Side-chain preferences of a minibinder against a HicB-like antitoxin domain

A site made of strand, loop and helix asks a binder to solve two chemical problems together: covering nonpolar side chains, and replacing the water around nearby backbone groups and carboxylates. The target here, a bacterial HicB-like antitoxin domain-containing protein, presents such a site to a 76-residue helical minibinder. All structures and outcomes described are computed predictions, untested by experiment.

Target sequence: MRPLQQTIKAVIRSGDEGGYMAECVEVAVVTQGRTIDETVANLKEAVALHLEGEAPAMFGLRERPTLVITLEVDPTYAQAS

Starting binder sequence: SLPEFDDLTPEEQALIRKLMPEGQPIIEEFKKTGDMIGAYRKIKEFAKAKLPDSPILQEVLAFMLQRLVVEEAAKR

The predicted pose of the binder on its target:
């Protein structure tokens, strides 16, 4: 039996028209938000919905997997929004 | 890793292409309501109803419809 993964990996990056996009690796979930906080919230909801009523093992995942999110941000200037 | 549309057989690709227009009403409702989680729920239900025996194809179809939702959300 292959070991099951505890984590779902996702990447958040800037969208071409502003805002952010999130895309998961292990499950077919992509979402969007205007801020990083909104995008994380939307991602959490979308992933929870995606797994609802499903056996996580079919995705190679342990029960109640967690998200590990990588942020691709511009290195130049963080400004308070 | 998630299978991509290009990794499917020609028969599977044809089925996905046939089903995509049938999912368009979900996108149109999202355009009116802005309810992303509601759209995702409908996409999941649609994929399971149309492809009950293929979790892989369900994933591919759901991903493709979600991208249409994301494209519409970015315009708002």

The binder meets the target mainly through its second and third helices. Each variant is made from the baseline, the best design so far, and its edits are carried forward only if it improves on that design.

1. The binder receives Met36Glu in helix 2 and Arg76Lys at its C-terminus, and the predicted outcome is a decline in binding. Glu36 gains a hydrogen bond to target Gln32, which methionine only grazes. However, the previously free terminal residue now lies against target Arg34, and binder Ile37 leaves target Leu49. Like-charge repulsion and lost packing may outweigh the new bond.

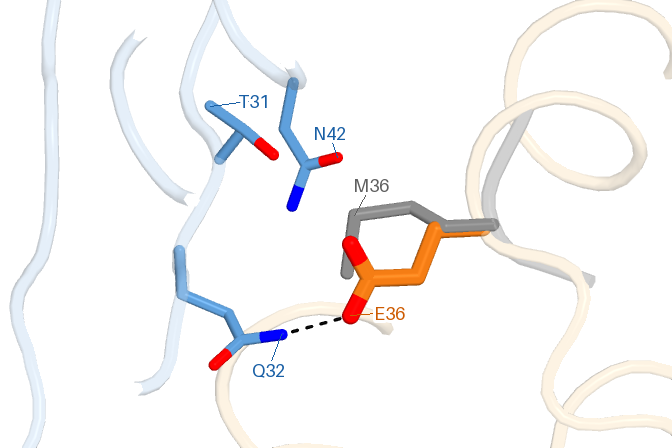
Met36Glu beside target Thr31, Gln32 and Asn42, with the old side chain gray, the new one orange and target residues blue. Each close-up shows one of several predicted models, with close polar atoms joined by dashes; the discussion ignores those that don't recur across predictions.

2. Compared with the baseline, Tyr40Asn with Arg76Met is computed to be strongly negative for binding. In helix 2, Asn40 keeps tyrosine's hydrogen bond to the target's Val30 backbone but no longer reaches its Ala46, while Met76 makes little contact. The binder shifts position, suggesting that the ring helps to seat it.

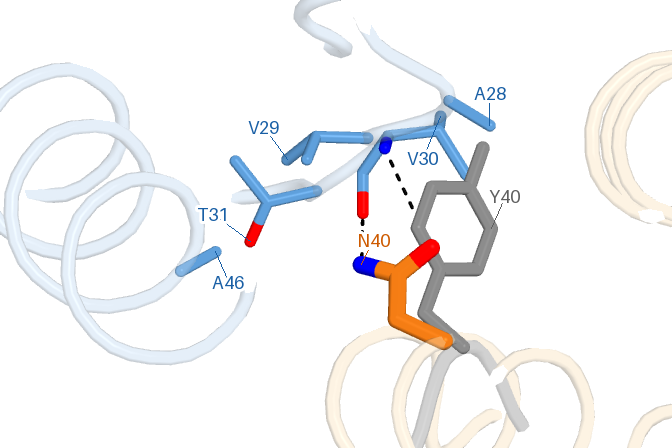
Tyr40Asn near target Val30, Thr31 and Ala46, with the old binder laid onto the new pose.

3. For the Val70Met variant, predicted binding deteriorates. This helix 3 valine fits against the target's strand residues Met21, Val30, Thr31 and Gln32, and methionine retains all but the last. A compact, branched side chain seems to suit this surface better than a long, flexible one.

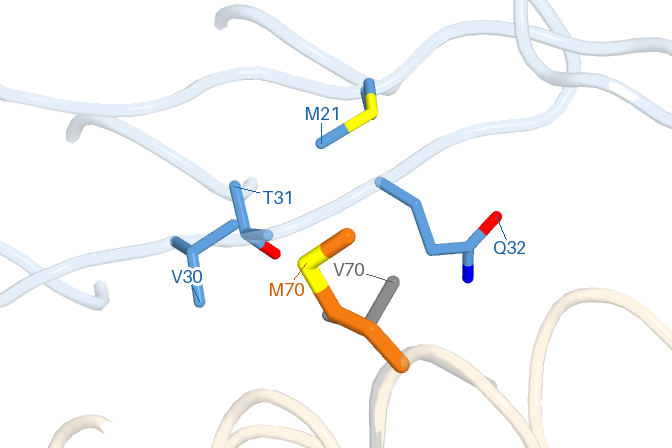
Val70Met against target Met21, Val30, Thr31 and Gln32.

4. The variant combining Met36Gln, Tyr40Phe and Arg41Gln in helix 2 is expected to associate far less readily than the baseline. Gln36 gains a hydrogen bond to target Thr31, and Gln41 still contacts target Leu49. Phe40 preserves ring packing but lacks the hydroxyl that bonds to the target's Val30 backbone, a plausible cause that these combined edits do not isolate.

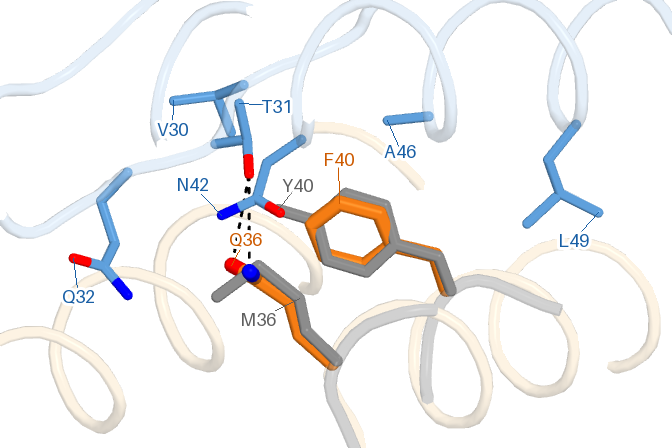
Tyr40Phe and Met36Gln near target Val30, Thr31, Gln32 and Ala46.

5. Here Ser1Thr, Leu2Phe and Lys44Glu are examined, and modelled binding is greatly diminished. The N-terminal edits add contact with target Val27. In helix 2, Lys44 hydrogen-bonds to the backbone of target Leu49, His50 and Glu52 and pairs with target Glu54. Glutamate bonds to His50 instead, but cannot donate to carbonyls and brings negative charge to an acidic patch, which probably costs more.

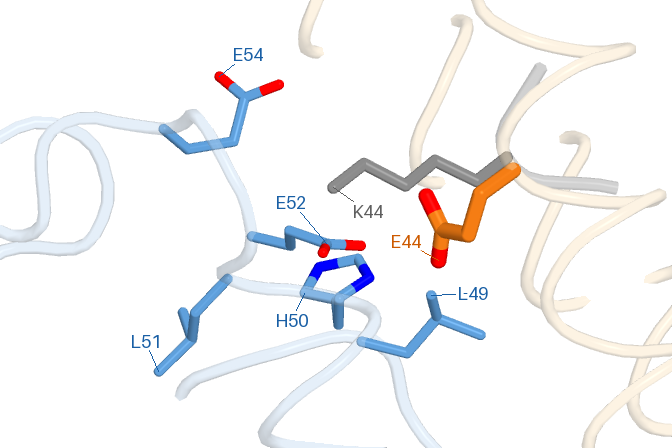
Lys44Glu beside target Leu49, His50, Glu52 and Glu54.

6. With Ser1Ile, Gln66Arg and Val70Leu, the prediction is a severely impaired binder. In the baseline, Gln66 of helix 3 hydrogen-bonds to the backbone of target Ala28 and Val30. Its amide can both donate and accept, whereas arginine's side chain only donates. The variant cannot be placed reliably on the target, so this explanation remains conjecture.

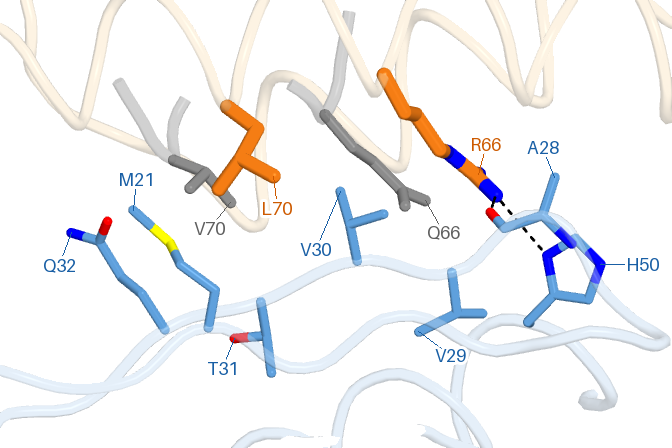
Val70Leu and Gln66Arg with target Met21, Ala28, Val30 and Gln32.

7. The edits Leu2Val and Met36Leu are made, and the predicted outcome is an improvement in binding. In the N-terminal loop, Val2 adds target Val27 to the existing Ala28 contact. Leu36 settles against target Asn42, whereas methionine only brushes the neighbouring strand. Either may supply a closer fit, and both enter the baseline.

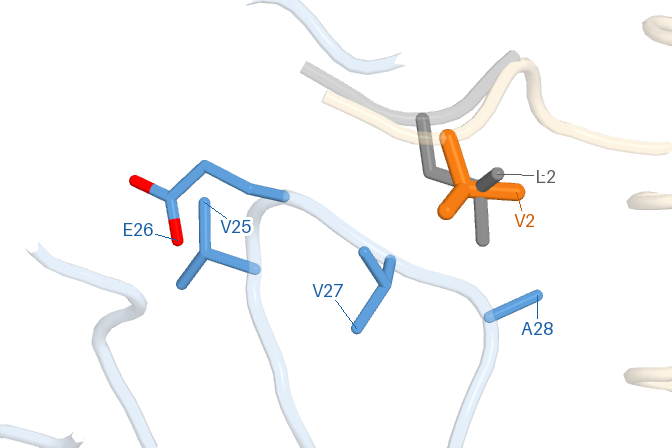
Leu2Val beside target Val25, Glu26, Val27 and Ala28.

8. Against this baseline, Ser1Thr, Glu59Met and Arg67Lys are computed to be strongly unfavorable. Met59 in helix 3 still lies against target Ala28 and Phe59 but loses glutamate's hydrogen bond to target His50. Thr1 gives up packing against target Val25, and position 67 stays marginal. Binder Lys44 and Gln66 each lose a backbone partner, suggesting a disturbed polar network.

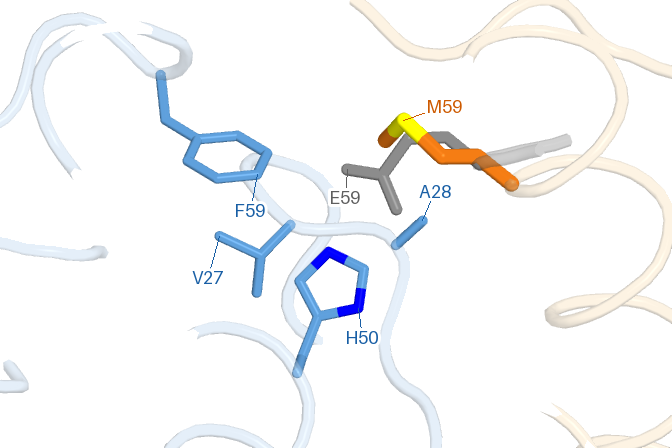
Glu59Met among target Val27, Ala28, His50 and Phe59.

9. For the variant with Lys44Ile and Ala74Ser, binding is expected to deteriorate sharply. Ile44 touches target Leu49 and His50 but forms neither lysine's backbone hydrogen bonds nor its salt bridge. Binder position 74 has little contact before or after, making the missing amine the likelier cause.

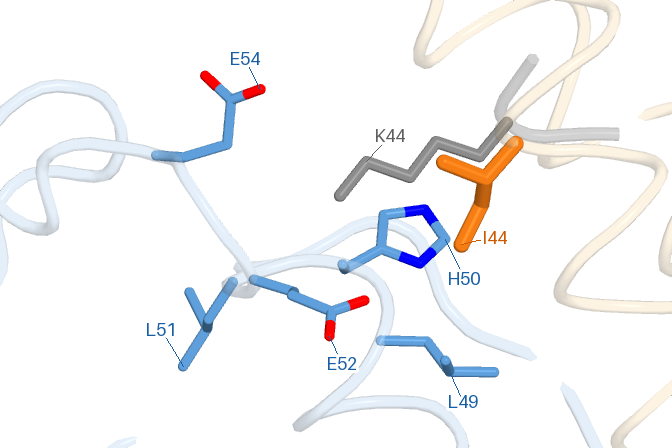
Lys44Ile beside target Leu49, His50, Glu52 and Glu54.

10. A binder carrying Arg41His and Lys75Tyr is predicted to associate less readily than the baseline. His41 stays against target Leu49 but loses the salt bridge that arginine makes with target Glu52, consistent with a shorter, mostly neutral side chain. Tyr75, at the end of helix 3, finds no lasting contact in compensation.

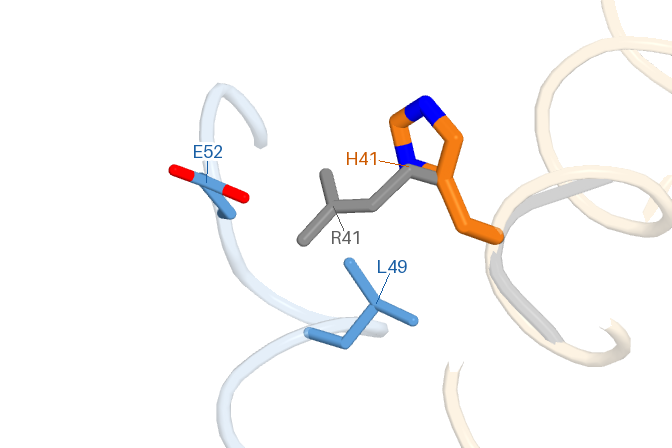
Arg41His with target Leu49 and Glu52.

11. When Ile37Arg and Gln66Phe are examined together, modelled binding is greatly diminished. The edits replace a helix 2 residue resting on target Glu45 and remove the amide that bonds to the backbone of target Ala28 and Val30. No dependable arrangement of the complex emerges, so new contacts cannot explain the result.

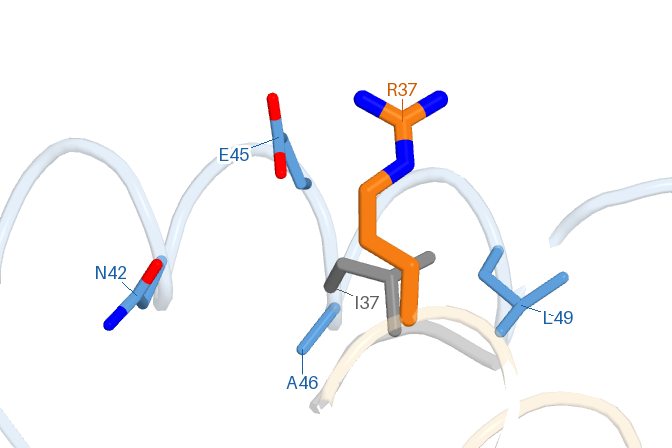
Ile37Arg near target Asn42, Glu45, Ala46 and Leu49, with the variant laid onto the earlier design's pose.

12. The computed verdict on Val70Arg is a much poorer binder. Arginine reaches target Met21 and Gln32 but abandons Val30 and Thr31 on the target strand. As with methionine, length seems to spoil the fit, and placing a charge on this partly nonpolar surface probably adds a desolvation cost.

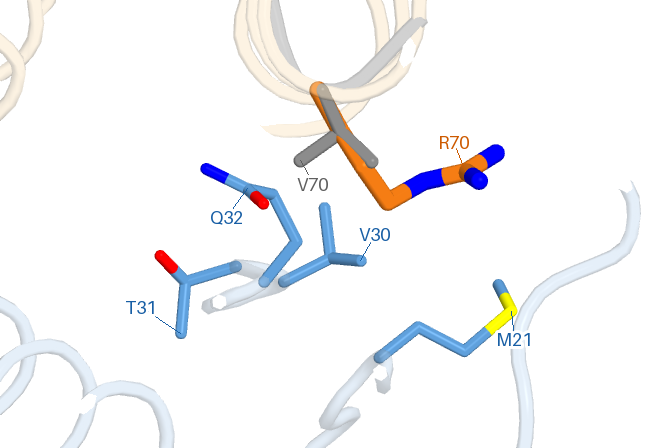
Val70Arg against target Met21, Val30, Thr31 and Gln32.

13. Pro55Leu is introduced near the start of helix 3, and the predicted result is improved binding. Proline contacts only target Met58, whereas leucine also reaches target Phe59, presumably burying more of this hydrophobic patch. Binder Glu59 also recovers a hydrogen bond to the target's Ala28 backbone, lost in variant 7. Leu55 joins the baseline.

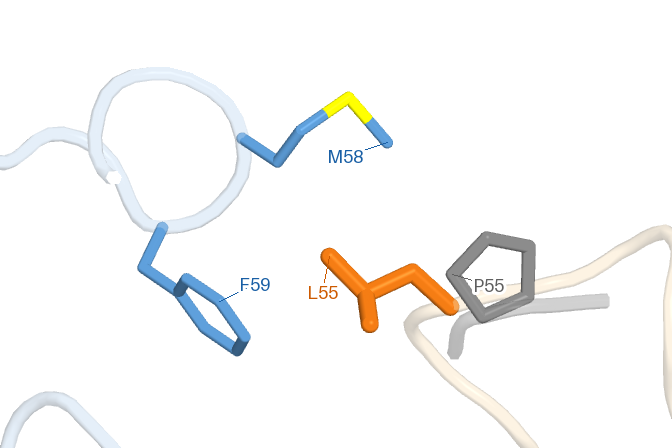
Pro55Leu beside target Met58 and Phe59.

14. Relative to the new baseline, Lys44Trp is computed to be negative for binding. Tryptophan rests on target His50 and bonds to its backbone, but the bonds to target Leu49 and Glu52 disappear, as does the salt bridge to target Glu54. A neutral indole appears to replace only part of what the ammonium group provides.

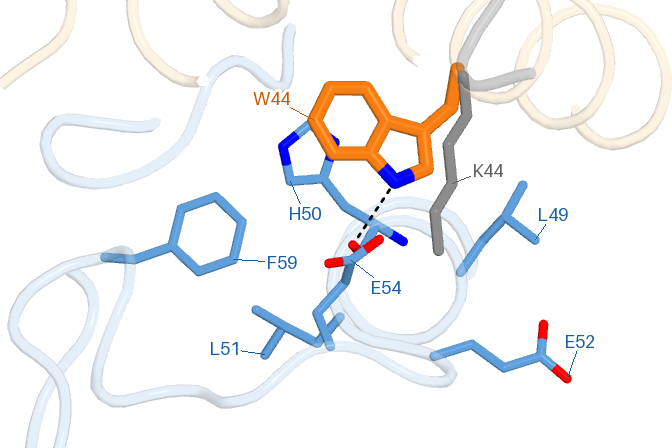
Lys44Trp among target Leu49, His50, Glu52, Glu54 and Phe59.

15. For Glu59Ser, Phe63Tyr and Ala73Gln, all in helix 3, predicted binding deteriorates greatly. Tyr63 gains a hydrogen bond to target Glu23, but Ser59 seems too short to keep the bonds to target Ala28 and His50 or to reach target Phe59. Gln73 also loosens alanine's contact with target Gln32, so the cost may be shared.

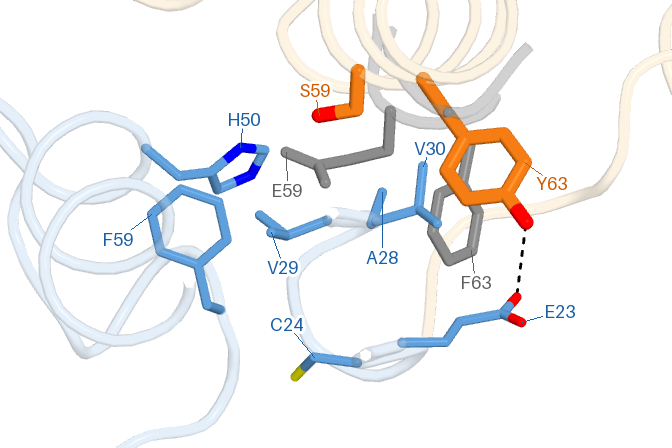
Phe63Tyr and Glu59Ser with target Glu23, Ala28, Val30, His50 and Phe59.

16. The variant with Tyr40Thr, Lys48His and Ala73Leu is expected to associate far less readily. Thr40 loses the ring packing and the bond to the target's Val30 backbone, His48 loses the salt bridge to target Glu54, and Leu73 exchanges target Gln32 for Met21. The binder shifts, as in variant 2, again suggesting that the ring positions it.

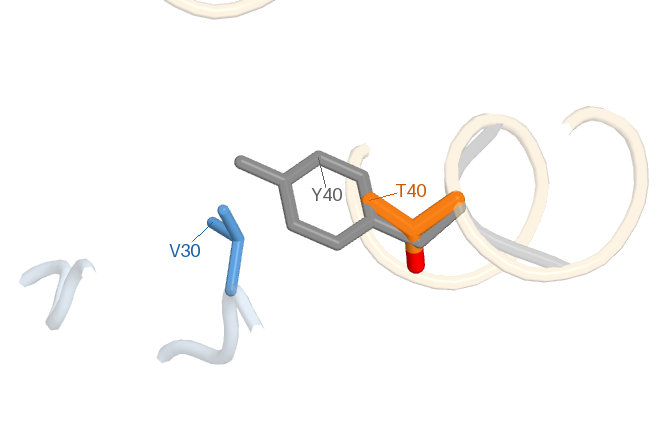
Tyr40Thr near target Val30, with the old binder laid onto the new pose.

17. Here Val2Arg, Arg17Glu and Ile37Met are examined, and predicted binding is enhanced. Arg2 keeps valine's contacts and adds a salt bridge to target Glu23 and a hydrogen bond to the target's Cys24 backbone. Met37 extends packing along the target helix from Glu45 to Asn42 and Ala46. Position 17, in helix 1, remains outside the interface. No edit can be credited alone, and all three are carried forward.

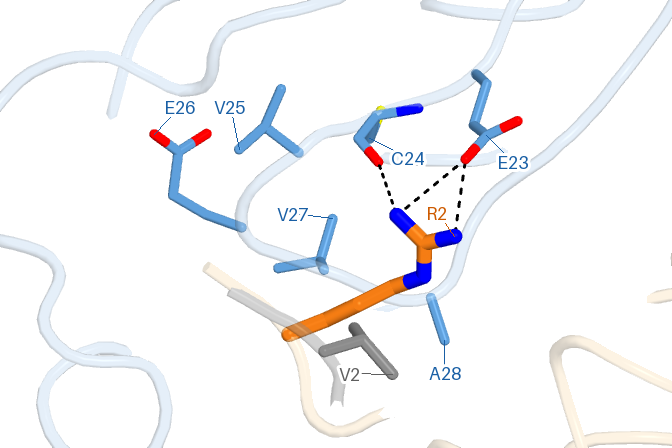
Val2Arg beside target Glu23, Cys24, Val25, Val27 and Ala28.

18. For Glu59Arg, the modelled verdict is a severely impaired binder. Arginine retains contact with target Phe59 but loses the hydrogen bonds to target Ala28 and His50. Binder Arg2 also loses its hold on target Cys24, Val25 and Val27, so the longer, oppositely charged side chain appears to unsettle neighbouring contacts too.

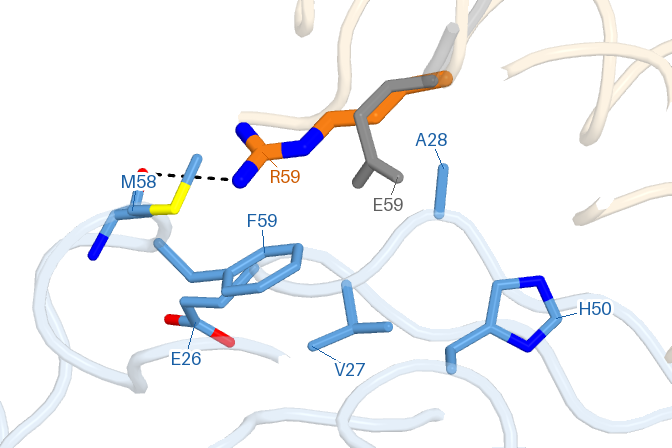
Glu59Arg among target Val27, Ala28, His50 and Phe59.

The best design is variant 17, which is predicted to bind far better than the starting binder, with a confidently modelled interface. Its net edits are Leu2Arg, Arg17Glu, Met36Leu, Ile37Met and Pro55Leu.

Final binder sequence: SRPEFDDLTPEEQALIEKLMPEGQPIIEEFKKTGDLMGAYRKIKEFAKAKLPDSLILQEVLAFMLQRLVVEEAAKR

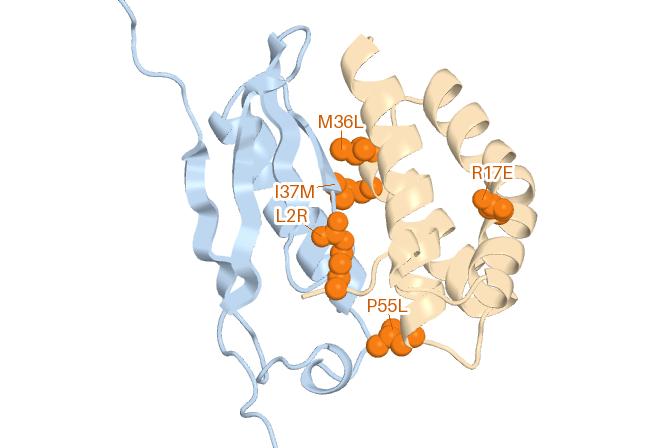
The whole final complex, with the target pale blue, the binder pale orange and side chains that differ from the start as orange spheres.

The predictions favor a binder whose central side chains hydrogen-bond to the target's backbone. Binder position 44 prefers lysine, which serves both the carbonyls at the end of a target helix and the nearby Glu54. Position 59 prefers glutamate facing target His50, and position 70 a compact valine against the strands. Single edits support these three preferences. Combined edits point, less directly, to tyrosine's ring and hydroxyl at position 40, glutamine's amide at 66, and positive charges at 41 and 48.

The predicted gains lie around this core: leucine at binder position 55 over target Met58 and Phe59 and, with less certain individual contributions, arginine at 2 toward target Glu23, leucine at 36 and methionine at 37. The predictions disfavor reversing the charge at 44 or 59, lengthening the side chain at 70, shrinking it at 40, and trading the central hydrogen bonds for nonpolar contact.